# Substitutions in a minibinder against a bacterial HNH endonuclease

Target, a bacterial HNH endonuclease (possibly a single domain): MPADRFTPEASDADLNREKGRARELRQSTWWKRRIAGGVCHYCGRRVGPKALTADHVVPLIRGGKSVRGNMVPACKDCNSKKQSLLPWEWDASLRGLGRRADD

Starting minibinder: NNMTPEEIEREIKIAKVQIKIVDAISDIILKYYYIVEKEIKENPSKELKKKKRKLAKLFMEVREVLVDVQEGKRDLRELQ

Predicted starting complex, target first:
């Protein structure tokens, strides 16, 4: 559908394009500054810039885009946990328990 | 002849408030996006899928405003 920029599911072409955009953003000075503090966006833990990955808040397979606002630094633990949960379970895990209320 | 130190500090505080507000708006949109995702899983419909796409688009647009404010490229007081 030419008039509809979104499909309910991302096509292979859309995914490849957005992956390319993500690669470009990770190389940008903006991303270098964003990770310089070494802090995970989700848990707030300082793990160092080299231990951070670029995570799409709304995943590309769910219609997210590789724009600066949708890319956040995430530690490996948060990235893995997010991938293992349904989206609303992930959201609940961040909101309901308080991130480090279990210290 | 630019801003005084006091004026600079005030502008920084204003920018921080703008960031906080836009960030909160984006969080609210994302919460509704996740609620719709759950509803689609349980009771898929064309209307819910359209709502999901609209929420995702709005989230992205608001998040781009947030980054522009953070980068000093946008000031919400400067409406057209």
């Amino acid at each position: 559908m030419p008039a509809d920029r979104f499909t309910p599911e991302a096509s292979d072409a859309d995914l490849n394009r957005e992956k390319g955009r993500a690669r470009e953003l990770r190389q940008s000075t903006w991303w270098k500054r964003r990770i310089a503090g070494g802090v995970c966006h989700y848990c707030g833990r300082r793990v160092g810039p080299k231990a951070l990955t670029a995570d799409h808040v709304v995943p590309l397979i769910r219609g997210g885009k590789s724009v600066r606002g949708n890319m956040v630094p995430a530690c490996k633990d948060c990235n893995s946990k997010k991938q293992s949960l349904l989206p609303w379970e992930w959201d609940a895990s961040l909101r309901g328990l308080g991130r480090r209320a279990d210290d | 002849n630019n801003m005084t130190p006091e004026e600079i500090e005030r502008e920084i505080k204003i920018a921080k408030v703008q960031i906080k507000i836009v960030d909160a708006i984006s969080d609210i949109i994302l919460k509704y996006y996740y609620i719709v995702e759950k509803e689609i899983k349980e009771n898929p419909s064309k209307e819910l899928k359209k709502k999901k796409r609209k929420l995702a688009k709005l989230f992205m647009e608001v998040r781009e405003v947030l980054v522009d404010v953070q980068e000093g490229k946008r000031d919400l007081r400067e409406l057209q």

All structures and effects on binding described here are computed predictions rather than measurements.

## 1. Positions 37 and 63

The predicted verdict on p.Glu37Arg/p.Arg63Glu is greatly reduced binding relative to the starting design, which remains the reference for comparison. In that design, Glu37 on helix 1 forms a salt bridge with target Arg62 and rests against target Trp88, while Arg63 on helix 2 hydrogen-bonds to the backbone of target Gly69. The variant has no reliable docked structure. Either charge reversal could be responsible: Arg37 would face another arginine, and Glu63 cannot donate the same hydrogen bond.

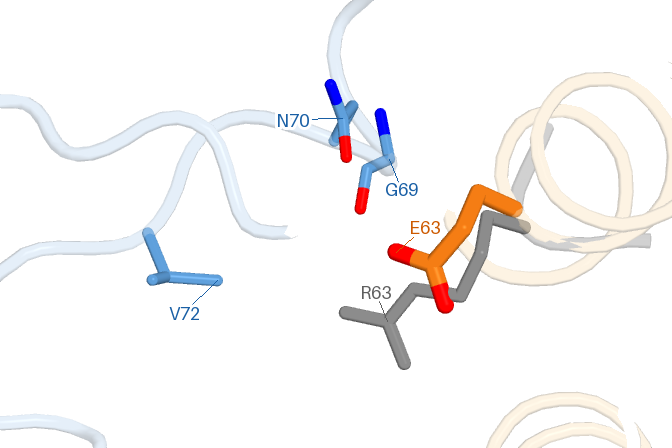
Binder p.Arg63Glu overlaid on the reference pose near target Gly69, Asn70 and Val72, with the old side chain gray, the new orange and target residues blue. The close-ups each come from a single predicted structure, whose polar contacts are dashed; the text follows the consensus of the predictions, so the two can differ.

## 2. Positions 33 and 74

With p.Tyr33Ile/p.Arg74Leu, the binder is predicted to hold the target more tightly, and both substitutions enter the reference. Ile33 gives up the tyrosine's packing on target Val58, and position 74 makes no stable contact before or after. The gains lie elsewhere: binder Lys41 reaches target Leu86, Met60 reaches target Val67, and Lys52 hydrogen-bonds to the target's Arg62 backbone. Any benefit therefore appears indirect.

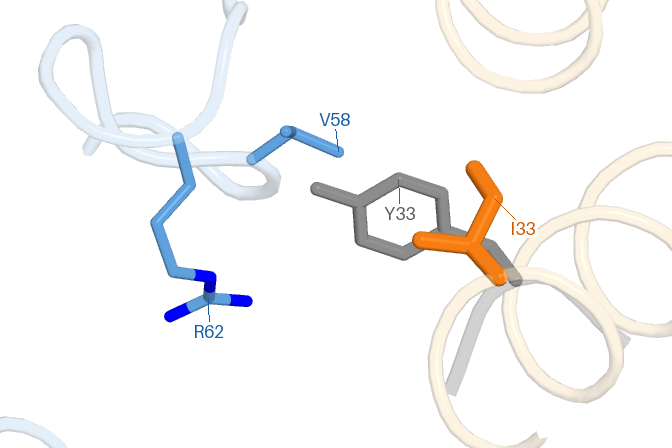
Binder p.Tyr33Ile beside target Val58 and Arg62.

## 3. Positions 23, 56 and 70

The p.Asp23Arg/p.Ala56Ile/p.Gln70Arg variant is judged better in predicted binding and becomes the reference. Ala56 on helix 2 only grazes target Gly63, whereas isoleucine packs against both Gly63 and Val58, plausibly filling spare room. Position 23 stays free of stable contacts, and Arg70 approaches the like-charged target Arg34. Binder Lys31 gains a salt bridge with target Asp91, while Glu71 exchanges its bridge with target Arg33 for a hydrogen bond to target Trp30. No single substitution can take the credit.

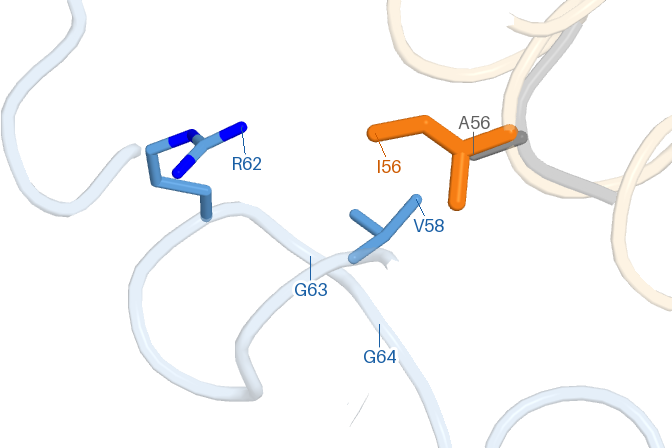
Binder p.Ala56Ile among target Val58, Arg62, Gly63 and Gly64.

## 4. Positions 64 and 70

For p.Glu64Gln/p.Arg70Glu, the computed verdict is reduced binding, so neither substitution is kept. Binder Glu64 packs on target Val67, hydrogen-bonds to the backbone of Arg68 and Gly69, and pairs with the charge of Arg68. Neutral glutamine merely brushes Arg68. Glu70 gains a salt bridge with target Arg34, but this apparently cannot compensate.

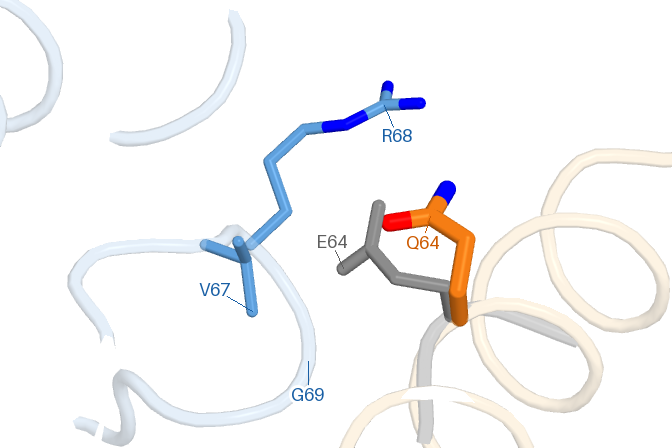
Binder p.Glu64Gln beside target Val67, Arg68 and Gly69.

## 5. Positions 56 and 64

Carrying p.Ile56Val/p.Glu64Tyr, the binder is expected to bind more loosely, and the reference stands. The shorter Val56 keeps target Val58 but loses Gly63. Tyr64, like glutamine before it, hardly reaches target Arg68. This suggests that the target loop needs a carboxylate, which can accept backbone hydrogen bonds and pair with arginine at once.

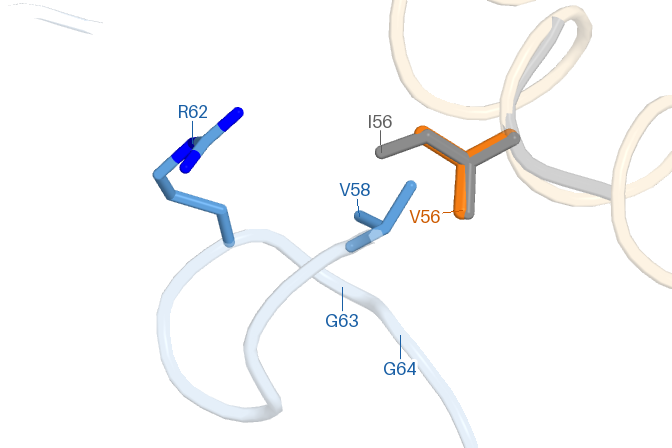
Binder p.Ile56Val among target Val58, Arg62, Gly63 and Gly64.

## 6. Positions 67 and 70

The p.Val67Ile/p.Arg70Tyr variant is rated worse in predicted binding and is discarded. Binder Ile67 retains the valine's packing on target Arg68 and adds Gly69. Tyr70 removes the positive charge near target Arg34 and makes no lasting contact. Both changes look harmless, so the contacts do not explain the decline.

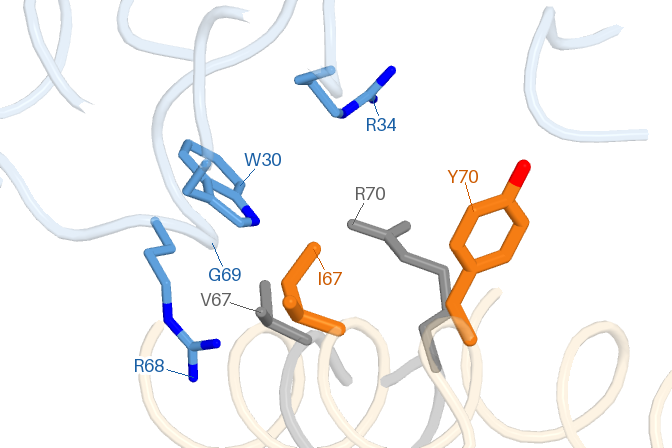
Binder p.Val67Ile/p.Arg70Tyr near target Trp30, Arg34, Arg68 and Gly69.

## 7. Positions 53 and 64

The modelled verdict on p.Arg53Lys/p.Glu64Tyr is sharply reduced binding, and the reference is retained. Lys53 loses the arginine's marginal contact with target Glu9. Tyr64 makes none of the glutamate's contacts, and binder Asp68 also loses its salt bridge to target Arg68. Leaving that arginine without its acidic partners may explain why the drop exceeds that of variant 5.

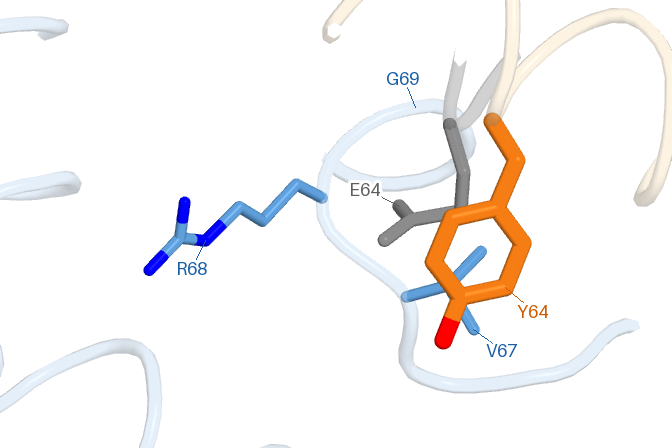
Binder p.Glu64Tyr beside target Val67, Arg68 and Gly69.

## 8. Positions 27, 37 and 67

With p.Asp27Thr/p.Glu37Lys/p.Val67Ala, predicted binding is far looser, and nothing is carried forward. No dependable complex emerges. In the reference, binder Asp27 has no stable partner and Val67 packs on target Arg68, while Glu37 bridges to target Arg62 and lies against Pro87 and Trp88. As in variant 1, a positive residue facing Arg62 is a likely culprit, though it is not tested alone.

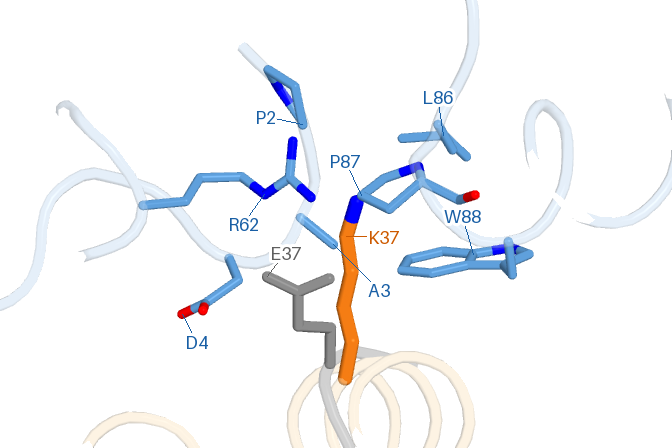
Binder p.Glu37Lys overlaid on the reference pose near target Arg62, Leu86, Pro87 and Trp88.

## 9. Positions 27 and 64

The p.Asp27Glu/p.Glu64His variant is judged a worse binder in the prediction and is set aside. Neither acid at position 27 engages the target steadily. His64 only skims target Arg68, forfeiting the salt bridge and backbone hydrogen bonds. An amide, a phenol and an imidazole have now each failed to reproduce the glutamate's contacts.

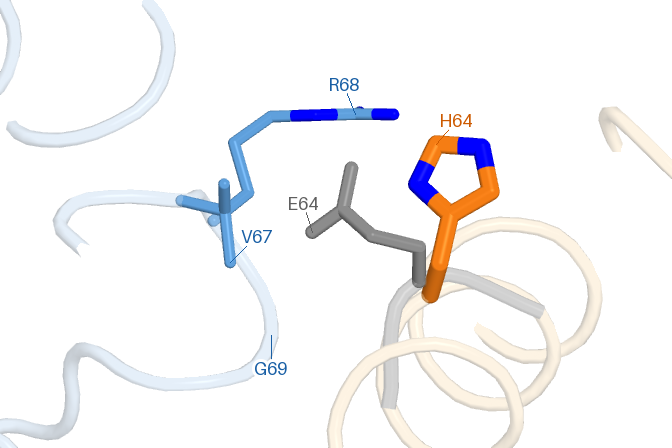
Binder p.Glu64His beside target Val67, Arg68 and Gly69.

## 10. Positions 30 and 63

The predicted verdict on p.Leu30Trp/p.Arg63Asn is reduced binding, leaving the reference in place. Both new residues preserve the old contacts: binder Trp30 packs on target Val57, and Asn63 hydrogen-bonds to the target's Gly69 backbone. Along helix 1, however, Lys31 loses target Asp91, and Glu37 loses target Pro87 and Trp88. The bulky indole may displace this helix, although the asparagine could also contribute.

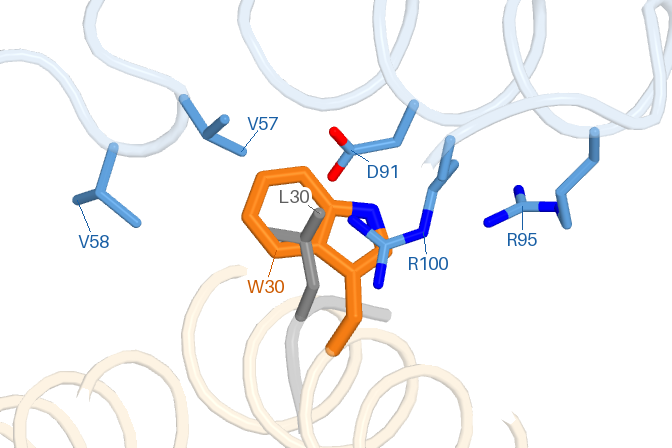
Binder p.Leu30Trp near target Val57, Val58, Asp91, Arg95 and Arg100.

## 11. Positions 52 and 67

With p.Lys52His/p.Val67Ala, the binder is expected to bind more tightly, and this variant becomes the reference. Lys52 places a positive charge near target Arg62, whereas the largely neutral histidine lightly touches Arg62 and Thr7. Ala67 still packs on target Arg68. Binder Glu37 gains packing on target Phe6 and Arg62, and Lys73 no longer sits near target Arg68. Reduced repulsion is a plausible explanation. The result also suggests that Ala67 was not the main liability in variant 8.

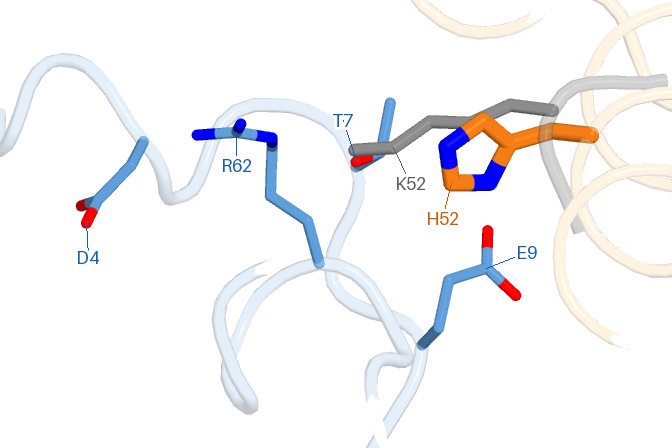
Binder p.Lys52His near target Asp4, Thr7, Glu9 and Arg62.

## 12. Positions 52 and 60

The p.His52Arg/p.Met60Tyr variant is rated far worse in computed binding and is dropped. Arg52 hydrogen-bonds to the target's Arg62 backbone but restores the like charge there. Met60 nestles among target Val58, Gly64, Lys65 and Asn70; tyrosine adds hydrogen bonds to the Lys65 backbone and Asn70 but loses Val58. Salt bridges from binder Asp27 to target Arg100 and from Arg53 to target Glu9 also vanish. New hydrogen bonds apparently do not offset these costs.

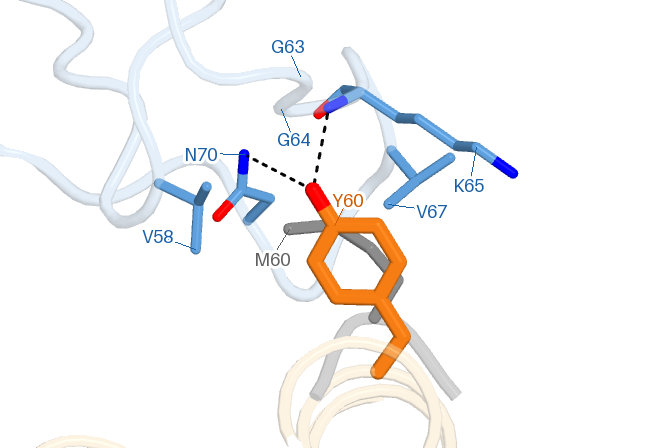
Binder p.Met60Tyr among target Val58, Gly63, Gly64, Lys65, Val67 and Asn70.

## 13. Positions 23 and 70

For p.Arg23His/p.Arg70Ile, the modelled verdict is reduced binding, and the reference holds. Arg23 now packs on Asp103 at the target's C-terminus; histidine instead contacts Asp102 and hydrogen-bonds to the Ala101 backbone. Ile70 finds no steady partner. Binder Asp27 and Arg53 again lose their salt bridges, and Glu71 switches from target Arg33 to Arg68. Removing positive charges near the target's acidic tail may be unfavorable.

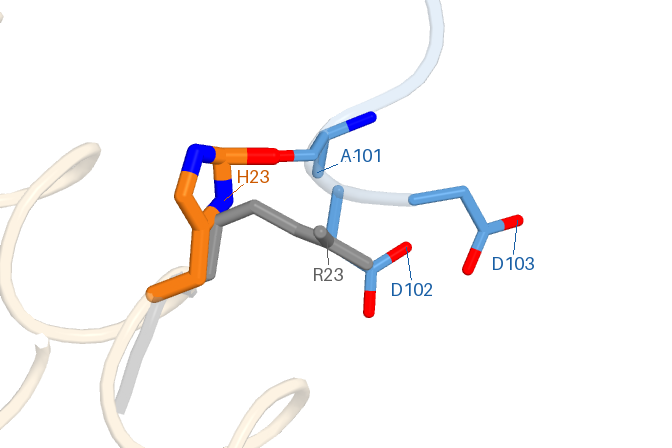
Binder p.Arg23His beside target Ala101, Asp102 and Asp103.

## 14. Positions 49 and 56

Carrying p.Lys49Arg/p.Ile56Val, the binder is predicted to bind about as well as the reference, which is kept. Arg49 turns a glancing contact with target Glu9 into a salt bridge, and binder Arg23 gains one with target Asp102. Val56 keeps target Val58 and also reaches Gly63. Valine thus seems tolerable, pointing to Tyr64 as the likelier problem in variant 5.

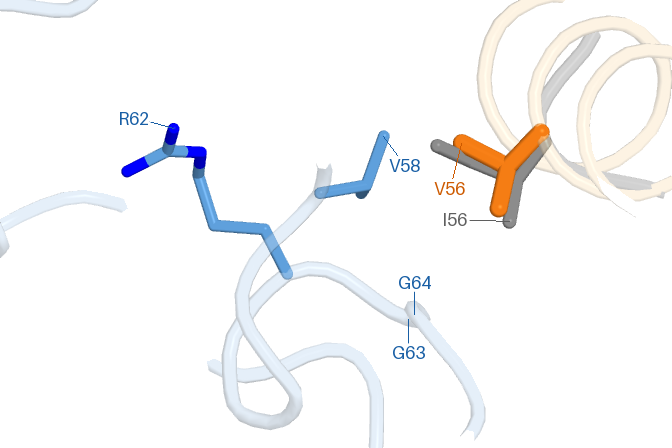
Binder p.Ile56Val with target Val58, Arg62, Gly63 and Gly64.

## 15. Positions 34, 63 and 67

The p.Tyr34Lys/p.Arg63Glu/p.Ala67Gly variant is judged much worse in predicted binding and is not adopted. It cannot be placed on the target with confidence, so any explanation rests on the reference. Lysine removes the ring that packs on target Pro87 and Asp91, and glutamate removes the donor to target Gly69. Glycine lacks the methyl group that meets target Arg68 and may also destabilize helix 2.

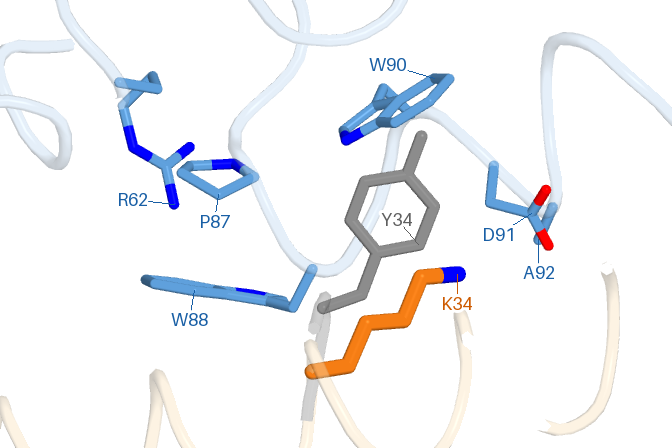
Binder p.Tyr34Lys near target Arg62, Pro87, Trp88, Trp90 and Asp91.

## 16. Positions 49, 63 and 74

The computed verdict on p.Lys49Asn/p.Arg63Tyr/p.Leu74Glu is greatly reduced binding, so the reference stays. Asn49 loses the faint contact with target Glu9. Tyr63 packs on target Gly69 without the arginine's hydrogen bond. Leu74 now packs on target Arg33 and forms a backbone hydrogen bond with it, while glutamate scarcely reaches it despite the complementary charge. Binder Asp27 also loses target Arg100. These losses probably act together.

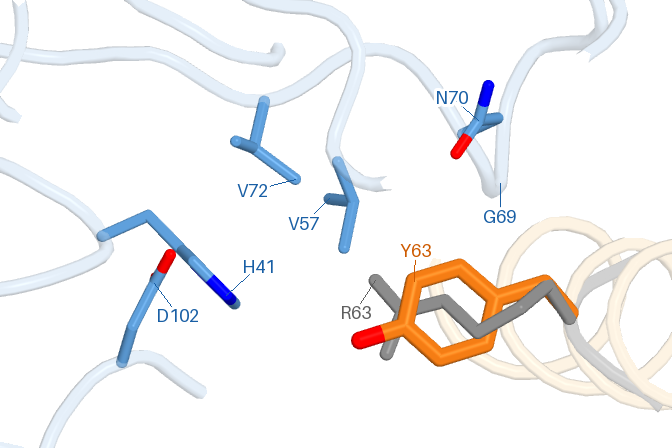
Binder p.Arg63Tyr near target Val57, Gly69, Asn70 and Val72.

## 17. Positions 30 and 70

With p.Leu30Ile/p.Arg70Lys, expected binding is about the same, and the reference is unchanged. Ile30 trades packing on target Val57 for a light touch on Val58. Lys70 remains near target Arg34 but also hydrogen-bonds to the backbone of target Asp103. A small loss and a small gain may cancel, or both conservative substitutions may simply be tolerated.

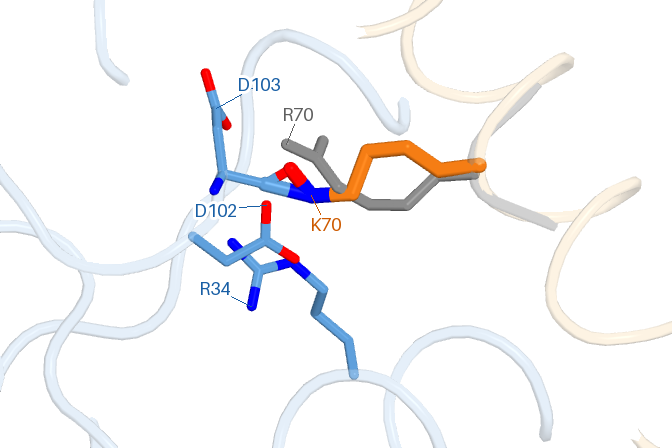
Binder p.Arg70Lys near target Arg34, Asp102 and Asp103.

## 18. Positions 33 and 75

The p.Ile33Tyr/p.Asp75Tyr variant is rated far worse in predicted binding and is rejected. Binder Ile33 only grazes target Val58; the restored tyrosine hydrogen-bonds to the target's Arg62 backbone. However, Leu30 loses target Val57, and Glu37 loses packing on target Phe6 and Arg62, suggesting that the ring shifts helix 1. Tyr75 also abandons the aspartate's salt bridge with target Arg33, so either substitution could contribute.

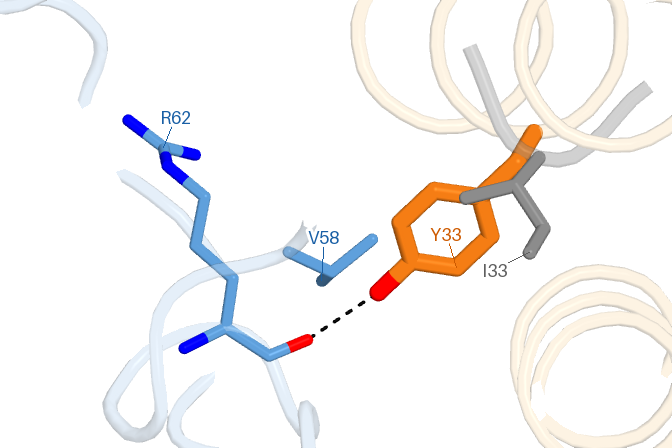
Binder p.Ile33Tyr near target Val58 and Arg62.

## What the target asks of a binder

The best design is variant 11, which carries p.Asp23Arg/p.Tyr33Ile/p.Lys52His/p.Ala56Ile/p.Val67Ala/p.Gln70Arg/p.Arg74Leu. It is predicted to bind far better than the starting design, with a confidently modelled interface.

Final sequence: NNMTPEEIEREIKIAKVQIKIVRAISDIILKYIYIVEKEIKENPSKELKKKHRKLIKLFMEVREVLADVREGKLDLRELQ

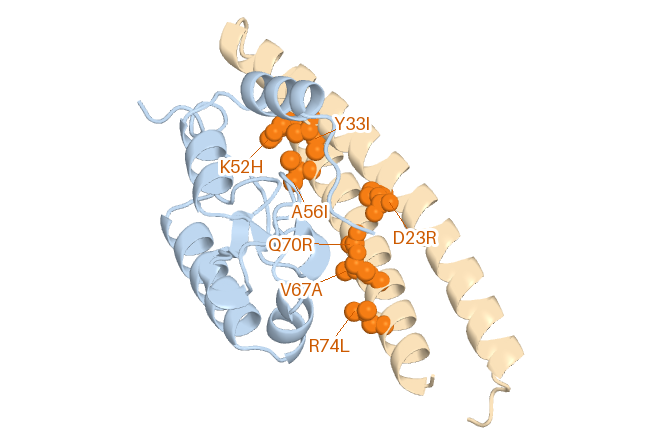
The final complex, with the target pale blue, the binder pale orange and side chains that differ from the start as orange spheres.

The predictions favor acidic binder residues opposite the target's arginines. The clearest cases are Glu64, which engages the side chain and backbone of target Arg68, and Glu37, which pairs with target Arg62. Binder Asp68 also meets Arg68, Asp27 meets Arg100, and Glu71, Asp75 and Glu78 surround Arg33. Binder Arg63 is preferred against the target's Gly69 backbone.

Between these polar sites, the predictions favor close nonpolar packing. Binder Leu30, Ile56, Phe59 and Met60 cover target Val57 and Val58, while Tyr34, Lys38 and Lys41 lie against the target's Pro87 and Trp88 patch. Leu74 rests on target Arg33. The favored design has isoleucine at binder position 33, histidine at 52 and alanine at 67. Arginine or lysine suits position 70, despite the nearby target Arg34.

The predictions disfavor positive charge at binder positions 37 and 52, replacement of Glu64 or Arg63, and large rings at 30, 33 or 60. Because every variant combines substitutions, these preferences remain inferences. Across them, an added salt bridge or hydrogen bond appears to count for less than preserving the fit of both helices.